The target was the bacterial cell division ATP-binding protein FtsE, with the sequence: MIQAYNVSMYYKEDIQVLHDVSFQVQKGEFTFLVGESGAGKTTILRLLYRGLVPTNGELVVAGRNLSTLSKSEIPHFRRQIGVVFQDFKLLSNKTVQENIAISMKVTGIRRSEIRNNVNQLLHQMSLVHRRDAYPEEISGGEQQRVAIARAMANNPTILLADEPTGNLDPKLSLEIMRLFENFNFRGTTVLVATHDITLVRQLGRRVIRIQEGRSIEV

The starting design was a 67-residue minibinder, with the sequence: SPLEEVERLKPKLKPEEVWFGTFLQNQLIHVSEKIKKTSDKEYKKEVKKIFEELYKEFLNFVKENPQ

Co-folded model of the target and the binder:
Amino acid sequence: MIQAYNVSMYYKEDIQVLHDVSFQVQKGEFTFLVGESGAGKTTILRLLYRGLVPTNGELVVAGRNLSTLSKSEIPHFRRQIGVVFQDFKLLSNKTVQENIAISMKVTGIRRSEIRNNVNQLLHQMSLVHRRDAYPEEISGGEQQRVAIARAMANNPTILLADEPTGNLDPKLSLEIMRLFENFNFRGTTVLVATHDITLVRQLGRRVIRIQEGRSIEV
Amino acid sequence: SPLEEVERLKPKLKPEEVWFGTFLQNQLIHVSEKIKKTSDKEYKKEVKKIFEELYKEFLNFVKENPQ
């Protein structure tokens, strides 16, 4: 599902962030990408989303070599990828249901169909009672559940999460990881970037380690 | 055009915010394509409103997160 072959990445002329990074994530796997802040985790996720182009190496994601994607293909490729951000990245002037609906607006379906799909996600995330609330009116755990619902809105085959529990206490962090496990059980390939070694050990899922921009031991 | 403006403004975001800016840009591109492919006058009007709202959200995001 995800394959990285000797991926190197420079920011600006001489700041190398990734050094010959290679790894694989199989279809339907739940994998942690583990490393300290600044180790290159976010850069890897941005590359997988085609938000960056690697300086060297190859990336194959969802059966596509990313170097062969044309400009017109990139937005459609990204539909297969849900993204969960650390700081939730909810639009503060939009309600819970409006934040979830952003990804569905591009499908061209009727408002009633969008409403029905959002209602289903609200049920799955236990957020029905919050549908008309704004992000500032709900807890961090509820905000992250909204962000997960948004990421899953178009039924992606891959879910990328960048420190999705970094702003949450340990109990809420485990609850959020249970939601990712539920989507993974249903067939979604999940890659979670984190520095929380305790949480990783609790869940016992596959680990890819990143240190100083290098993939080390699987 | 709004899409050209989005492309021009995205690099002005803080580096850590460029990723969410790319997410918003992607949504705007999809809505723009839908506008072009929609022949139903009422539905096209509705999709154009969605584009305008997302575009305003992108502009606000850049304003709140400058490099």

The site on FtsE combined nonpolar residues, including Phe85 and Leu91 in a loop and Ile102 and Val106 in a helix, with basic ones, including Arg46, Arg78, Lys89, Lys94, Arg111 and Arg150. The binder met this surface with its second and third helices. All structures and binding effects described here were computed rather than measured. Each mutant was made from, and compared with, the current lead, initially the starting design.

Asn26Met replaced a residue in binder helix 2 that lay against target Pro75 and hydrogen-bonded to Arg78. The predicted result was a setback. The mutant could not be placed reliably on FtsE, possibly because methionine lacks the amide that suited the arginine.

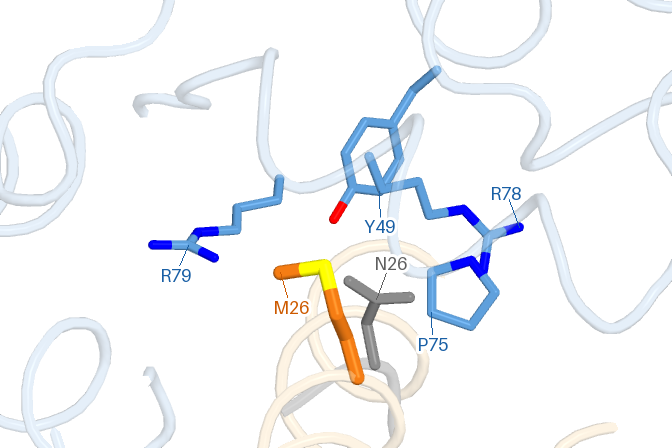
Binder Asn26Met near target Tyr49, Pro75, Arg78 and Arg79, with the old side chain in gray, the new one in orange and target residues in blue. In every panel, a dashed line is a polar contact in that particular model; the description keeps to bonds found in a majority of the models.

Phe23Asp and Glu57Ser together removed a helix 2 ring resting on target Arg150 and a helix 3 side chain touching target Leu91 and Lys94. The pair was predicted to reduce binding greatly. No dependable complex emerged; exchanging a ring for a charge may have been costly, but the two effects were not separated.

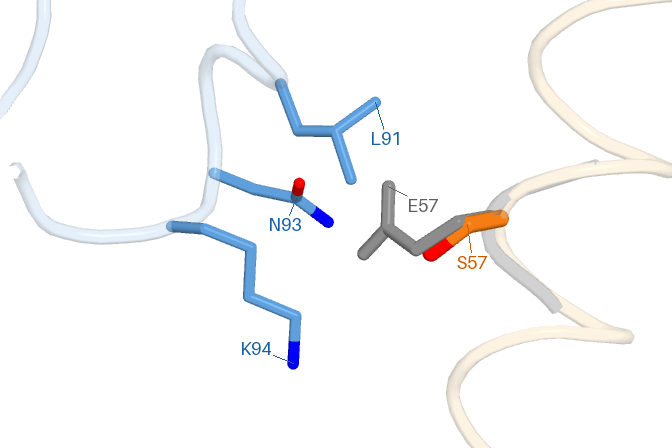
Glu57Ser, overlaid on the earlier design's pose, with target Leu91, Asn93 and Lys94.

Asn26Gln lengthened the side chain facing target Pro75 and Arg78 while keeping its amide. Predicted affinity went down, and the binding mode was uncertain. Since glutamine and methionine both fared worse, the short reach of asparagine probably mattered, beyond its polarity.

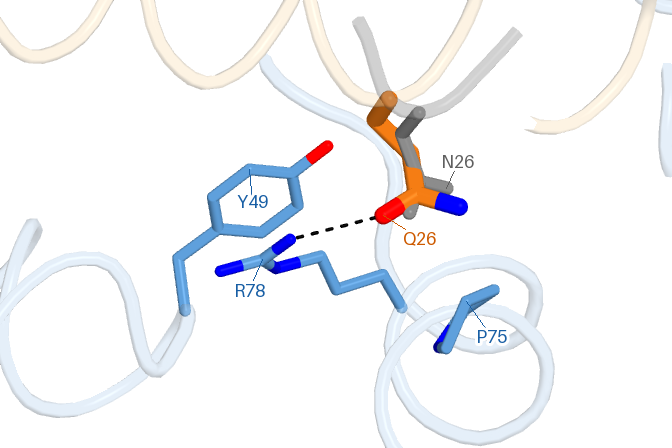
Asn26Gln beside target Tyr49, Pro75 and Arg78.

Lys34Gln altered a helix 2 residue that only grazed target Thr107 and Gly108. The computed outcome was an improvement, and this mutant became the current lead. Gln34 settled against both residues, while binder His30 gained a hydrogen bond to target Arg79 and binder Phe20 lost contact with target Leu91. Removing a positive charge plausibly eased the approach to a basic surface.

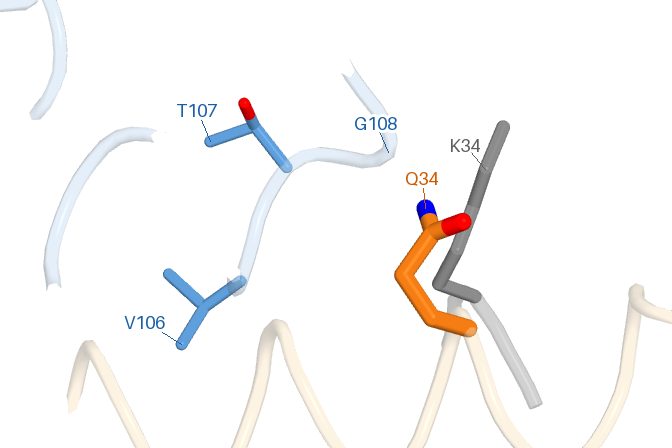
Lys34Gln beside target Val106, Thr107 and Gly108.

Val18Met lengthened a helix 2 side chain that leaned on target Arg46. It was predicted to do essentially nothing to binding and was not retained. Methionine made only glancing contact with the arginine, suggesting that close packing here contributed little.

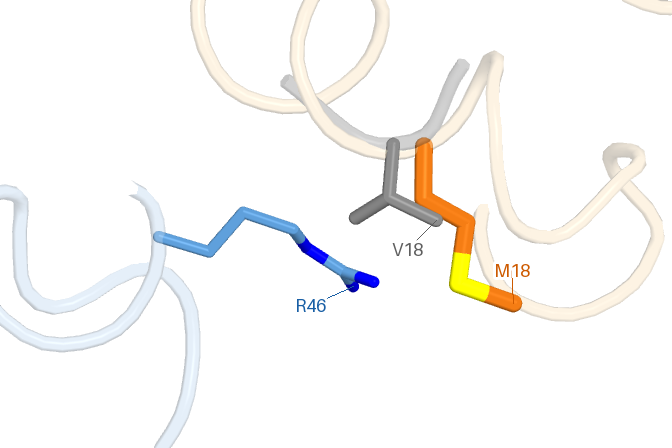
Val18Met next to target Arg46.

Gln34Asn shortened the amide lying against target Thr107 and Gly108. Predicted affinity stayed about the same, and glutamine was kept. Asn34 instead hydrogen-bonded to the backbone of target Lys105, so either neutral amide appeared able to find a useful contact.

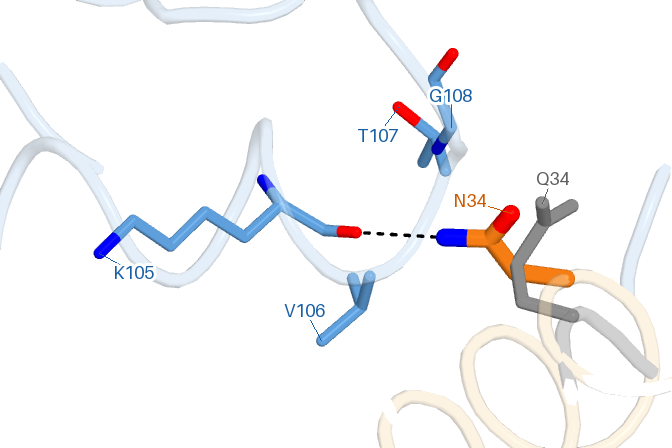
Gln34Asn with target Lys105, Val106, Thr107 and Gly108.

Phe23Gln and Glu46Arg changed the ring on target Arg150 and a helix 3 glutamate salt-bridged to target Arg111. In the prediction, this was a large setback. No trustworthy arrangement was obtained. Lost aromatic packing, repulsion between the arginines, or both could have been responsible.

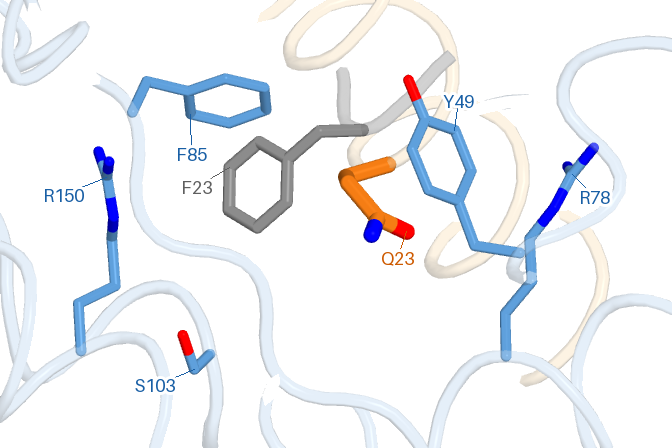
Phe23Gln among target Tyr49, Arg78, Phe85, Ser103 and Arg150.

Phe20Leu and Asn26Tyr replaced a helix 2 ring touching target Phe85 and Lys89 and the asparagine bonded to target Arg78. The calculation indicated sharply reduced binding and left the complex ill defined. A bulky tyrosine fitted the pattern of larger residues faring poorly at position 26, although the leucine may also have contributed.

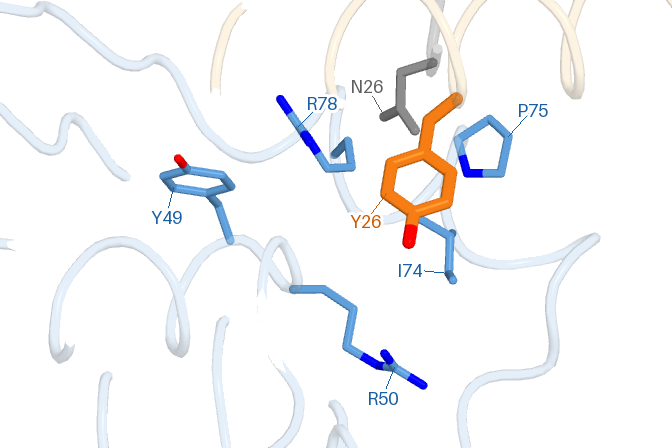
Asn26Tyr among target Tyr49, Arg50, Ile74, Pro75 and Arg78.

Glu53Arg and Phe61Val, both in helix 3, altered the salt-bridge partner of target Lys94 and a ring that brushed target Lys89. Predicted affinity fell steeply, with no reliable placement of the binder. Setting a positive charge opposite the lysine was a likely cause, though it was not tested alone.

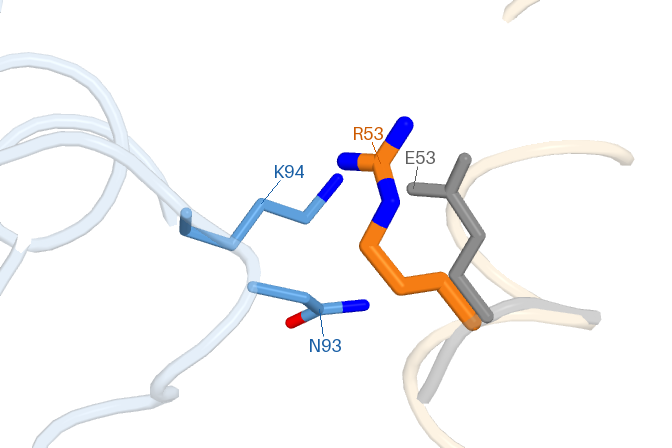
Glu53Arg, overlaid on the earlier design's pose, with target Asn93 and Lys94.

His30Asn was combined with Tyr43His. Binder His30, in helix 2, touched target Val106 and hydrogen-bonded to Arg79 and the Pro75 backbone; binder Tyr43, in helix 3, skimmed target Lys105 and Gly108. The modelled result was an improvement, and both substitutions entered the current lead. Asn30 kept the Arg79 bond and the Val106 contact, whereas His43 had no persistent partner on FtsE. These contacts did not explain the gain, and neither substitution could be credited alone.

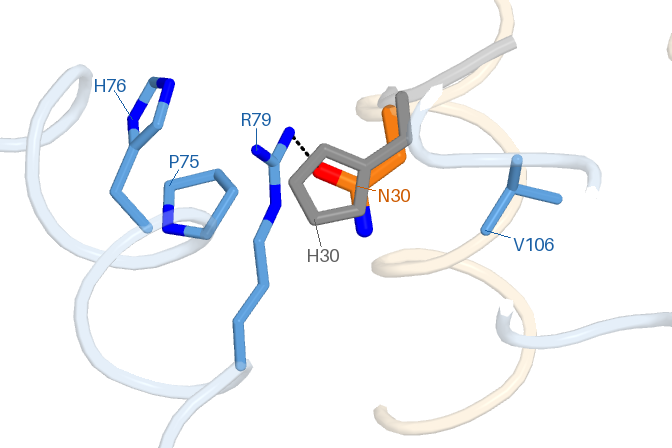
His30Asn with target Pro75, His76, Arg79 and Val106.

Trp19Pro and Thr22Glu lay about a turn apart in helix 2. The tryptophan spread across target Thr42, Leu45, Arg46, Val83, Phe85 and Asp162, while the threonine scarcely reached target Tyr49, Gly51 and Arg78. The pair was predicted to enhance binding and was carried forward. Pro19 retained contact with Arg46 and Phe85, and Glu22 formed a salt bridge with Arg46, hydrogen-bonded to Tyr49 and lay against Gly51. Binder Val18, Phe20 and Phe23 gained contact with target Arg46, Leu91 and Arg150, respectively, while binder Ile29 left target Pro75. The new polar bonds and a reseated helix may have outweighed the lost tryptophan surface, although each substitution's share remained unknown.

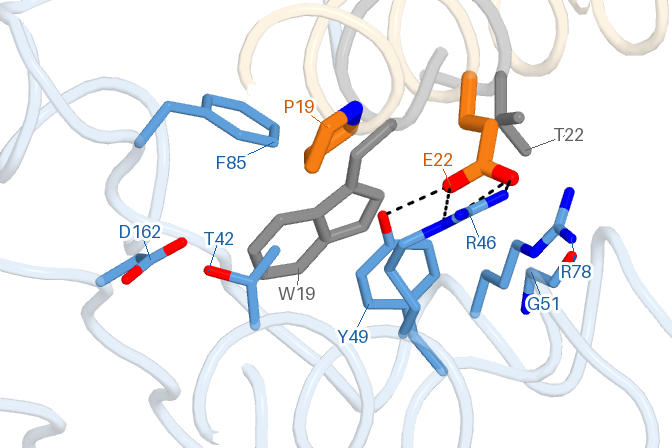
Trp19Pro and Thr22Glu among target Thr42, Arg46, Tyr49, Gly51, Arg78, Phe85 and Asp162.

Phe20Asp and Glu53Ala removed the ring nestled against target Phe85, Lys89 and Leu91 and the carboxylate paired with target Lys94. Expected affinity dropped greatly, and the bound geometry was unresolved. Burying a charge in a largely nonpolar patch and giving up a salt bridge were both plausible penalties.

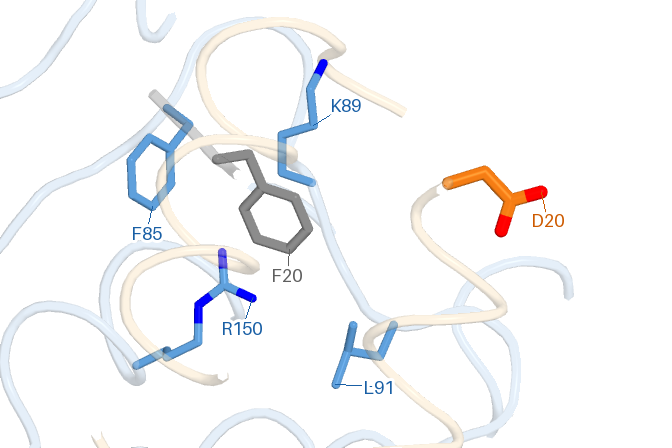
Phe20Asp, overlaid on the earlier design's pose, with target Phe85, Lys89, Leu91 and Arg150.

Gln27Thr and Asn30Val replaced two helix 2 amides that both contacted target Val106 in the current lead. The predicted outcome was a setback. Both new residues still touched Val106, but binder Gln34 lost its packing against target Thr107. Threonine and valine branch close to the backbone and suit helices poorly, which may have disturbed this segment.

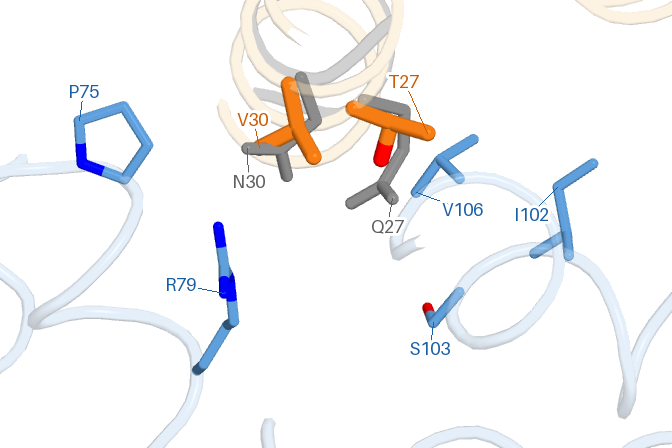
Gln27Thr and Asn30Val with target Pro75, Arg79, Ile102, Ser103 and Val106.

Glu57Thr shortened a side chain that rested on target Leu91 and hydrogen-bonded to Asn93. It had no appreciable effect on computed binding and was not adopted. Thr57 hardly reached Leu91, and binder Phe61 lost contact with target Lys89, but binder Glu17 no longer sat near the like charge of target Asp87. Relief of that repulsion may have offset the losses.

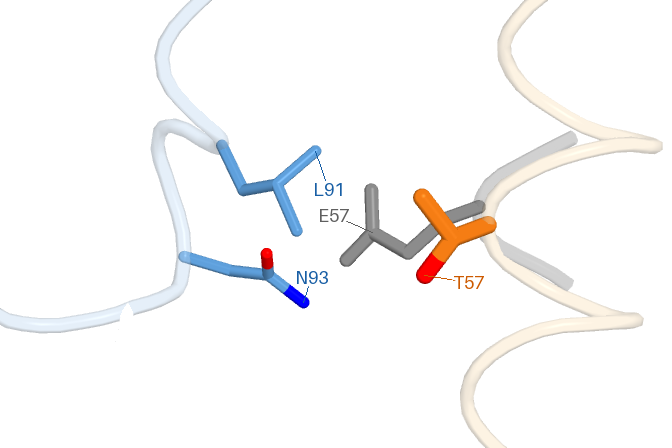
Glu57Thr beside target Leu91 and Asn93.

Phe20Tyr and Phe23Leu modified the ring contacting target Phe85, Lys89 and Leu91 and the ring contacting target Phe85 and Arg150. Predicted affinity declined. Tyr20 gained a hydrogen bond to the Lys89 backbone but lost Leu91, and Leu23 kept only Phe85. Elsewhere, binder Ile50 met target Lys105, and binder Glu57 lost its bond to target Asn93. The new interactions apparently did not repay the packing that the phenylalanines had supplied.

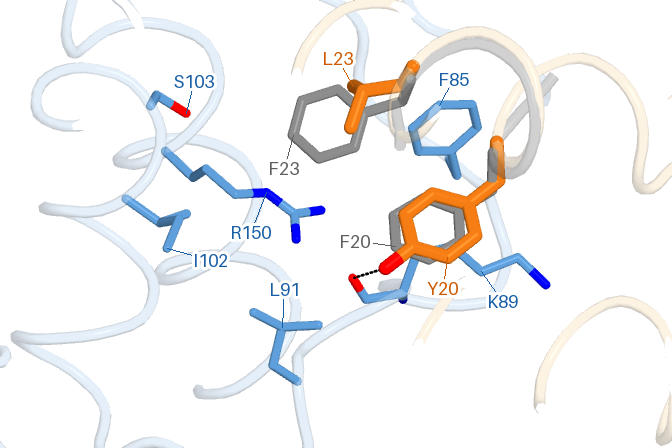
Phe20Tyr and Phe23Leu among target Phe85, Lys89, Leu91, Ile102, Ser103 and Arg150.

Leu24Phe enlarged a helix 2 residue in marginal contact with target Leu91. The computed result was a severe setback. Phe24 did pack against Leu91, but binder Glu57 lost that same partner and binder Phe61 lost target Lys89. The ring may have crowded helix 3 away from the target loop.

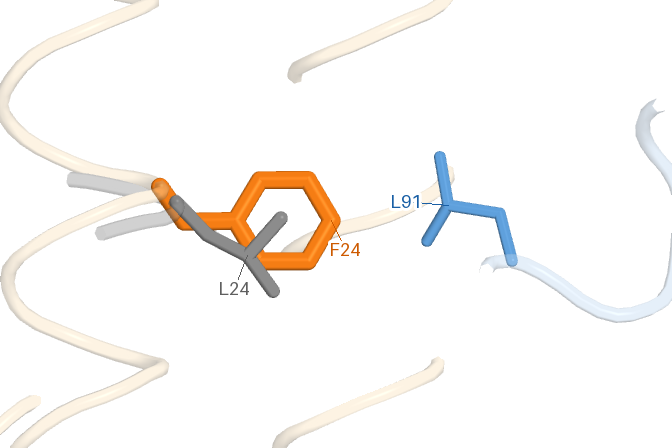
Leu24Phe next to target Leu91.

Phe23Asn and Glu53Pro replaced the ring against target Phe85 and Arg150 and the glutamate bridged to target Lys94. Together they were predicted to weaken binding greatly, and no credible complex resulted. Besides removing those interactions, the pair put a proline within helix 3, where it could have broken backbone hydrogen bonding.

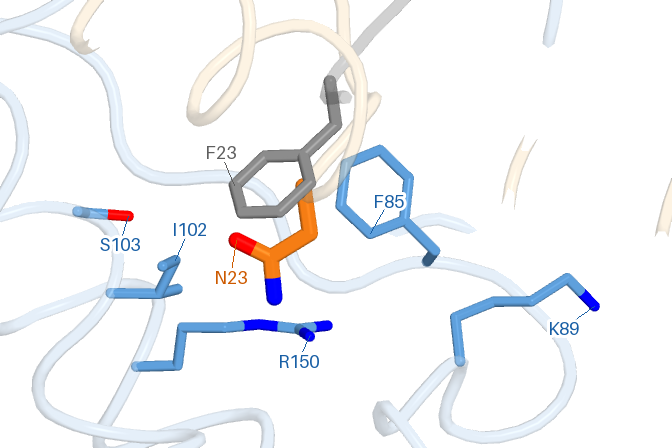
Phe23Asn, overlaid on the earlier design's pose, with target Phe85, Lys89, Ile102, Ser103 and Arg150.

The best design of the series carried Trp19Pro, Thr22Glu, His30Asn, Lys34Gln and Tyr43His. Its interface was modelled with confidence, and its predicted binding was far better than that of the starting design. Its sequence was: SPLEEVERLKPKLKPEEVPFGEFLQNQLINVSEQIKKTSDKEHKKEVKKIFEELYKEFLNFVKENPQ

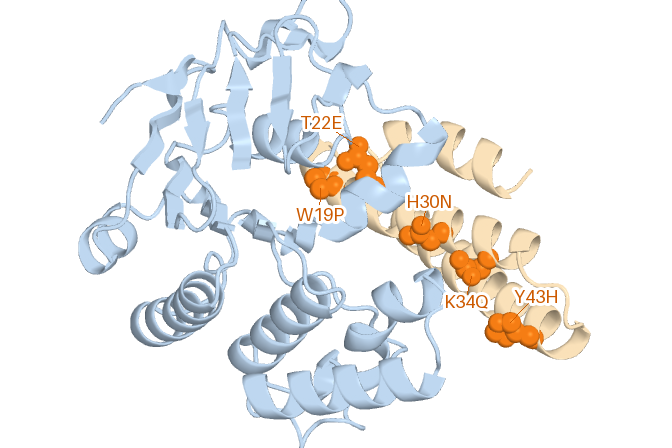
The whole final complex, with FtsE in pale blue, the binder in pale orange and side chains that differ from the start as orange spheres.

Overall, the predictions favored an aromatic center surrounded by acidic and neutral polar side chains. Binder Phe20 and Phe23 covered target Phe85, Lys89, Leu91 and Arg150, while binder Val31 and Leu54 supplied nonpolar contact with target Val106 and Ile102. Binder glutamates 17, 22, 46 and 53 paired with target Lys89, Arg46, Arg111 and Lys94, respectively. The evidence for the two rings and for glutamates 22, 46 and 53 came from double mutants, and positions 17, 31 and 54 were never varied. Among the binder's polar positions, the predictions preferred asparagine at 26, facing target Arg78, and either neutral amide over lysine at 34. Asn30 was favored in company with His43, as was Pro19 with Glu22, while positions 18 and 57 each tolerated a substitution.

The changes to avoid, on these predictions, were larger side chains at binder positions 24 and 26 and, with the caution due to paired substitutions, replacement of either central phenylalanine, loss or reversal of the charges at 46 and 53, and β-branched residues at 27 and 30.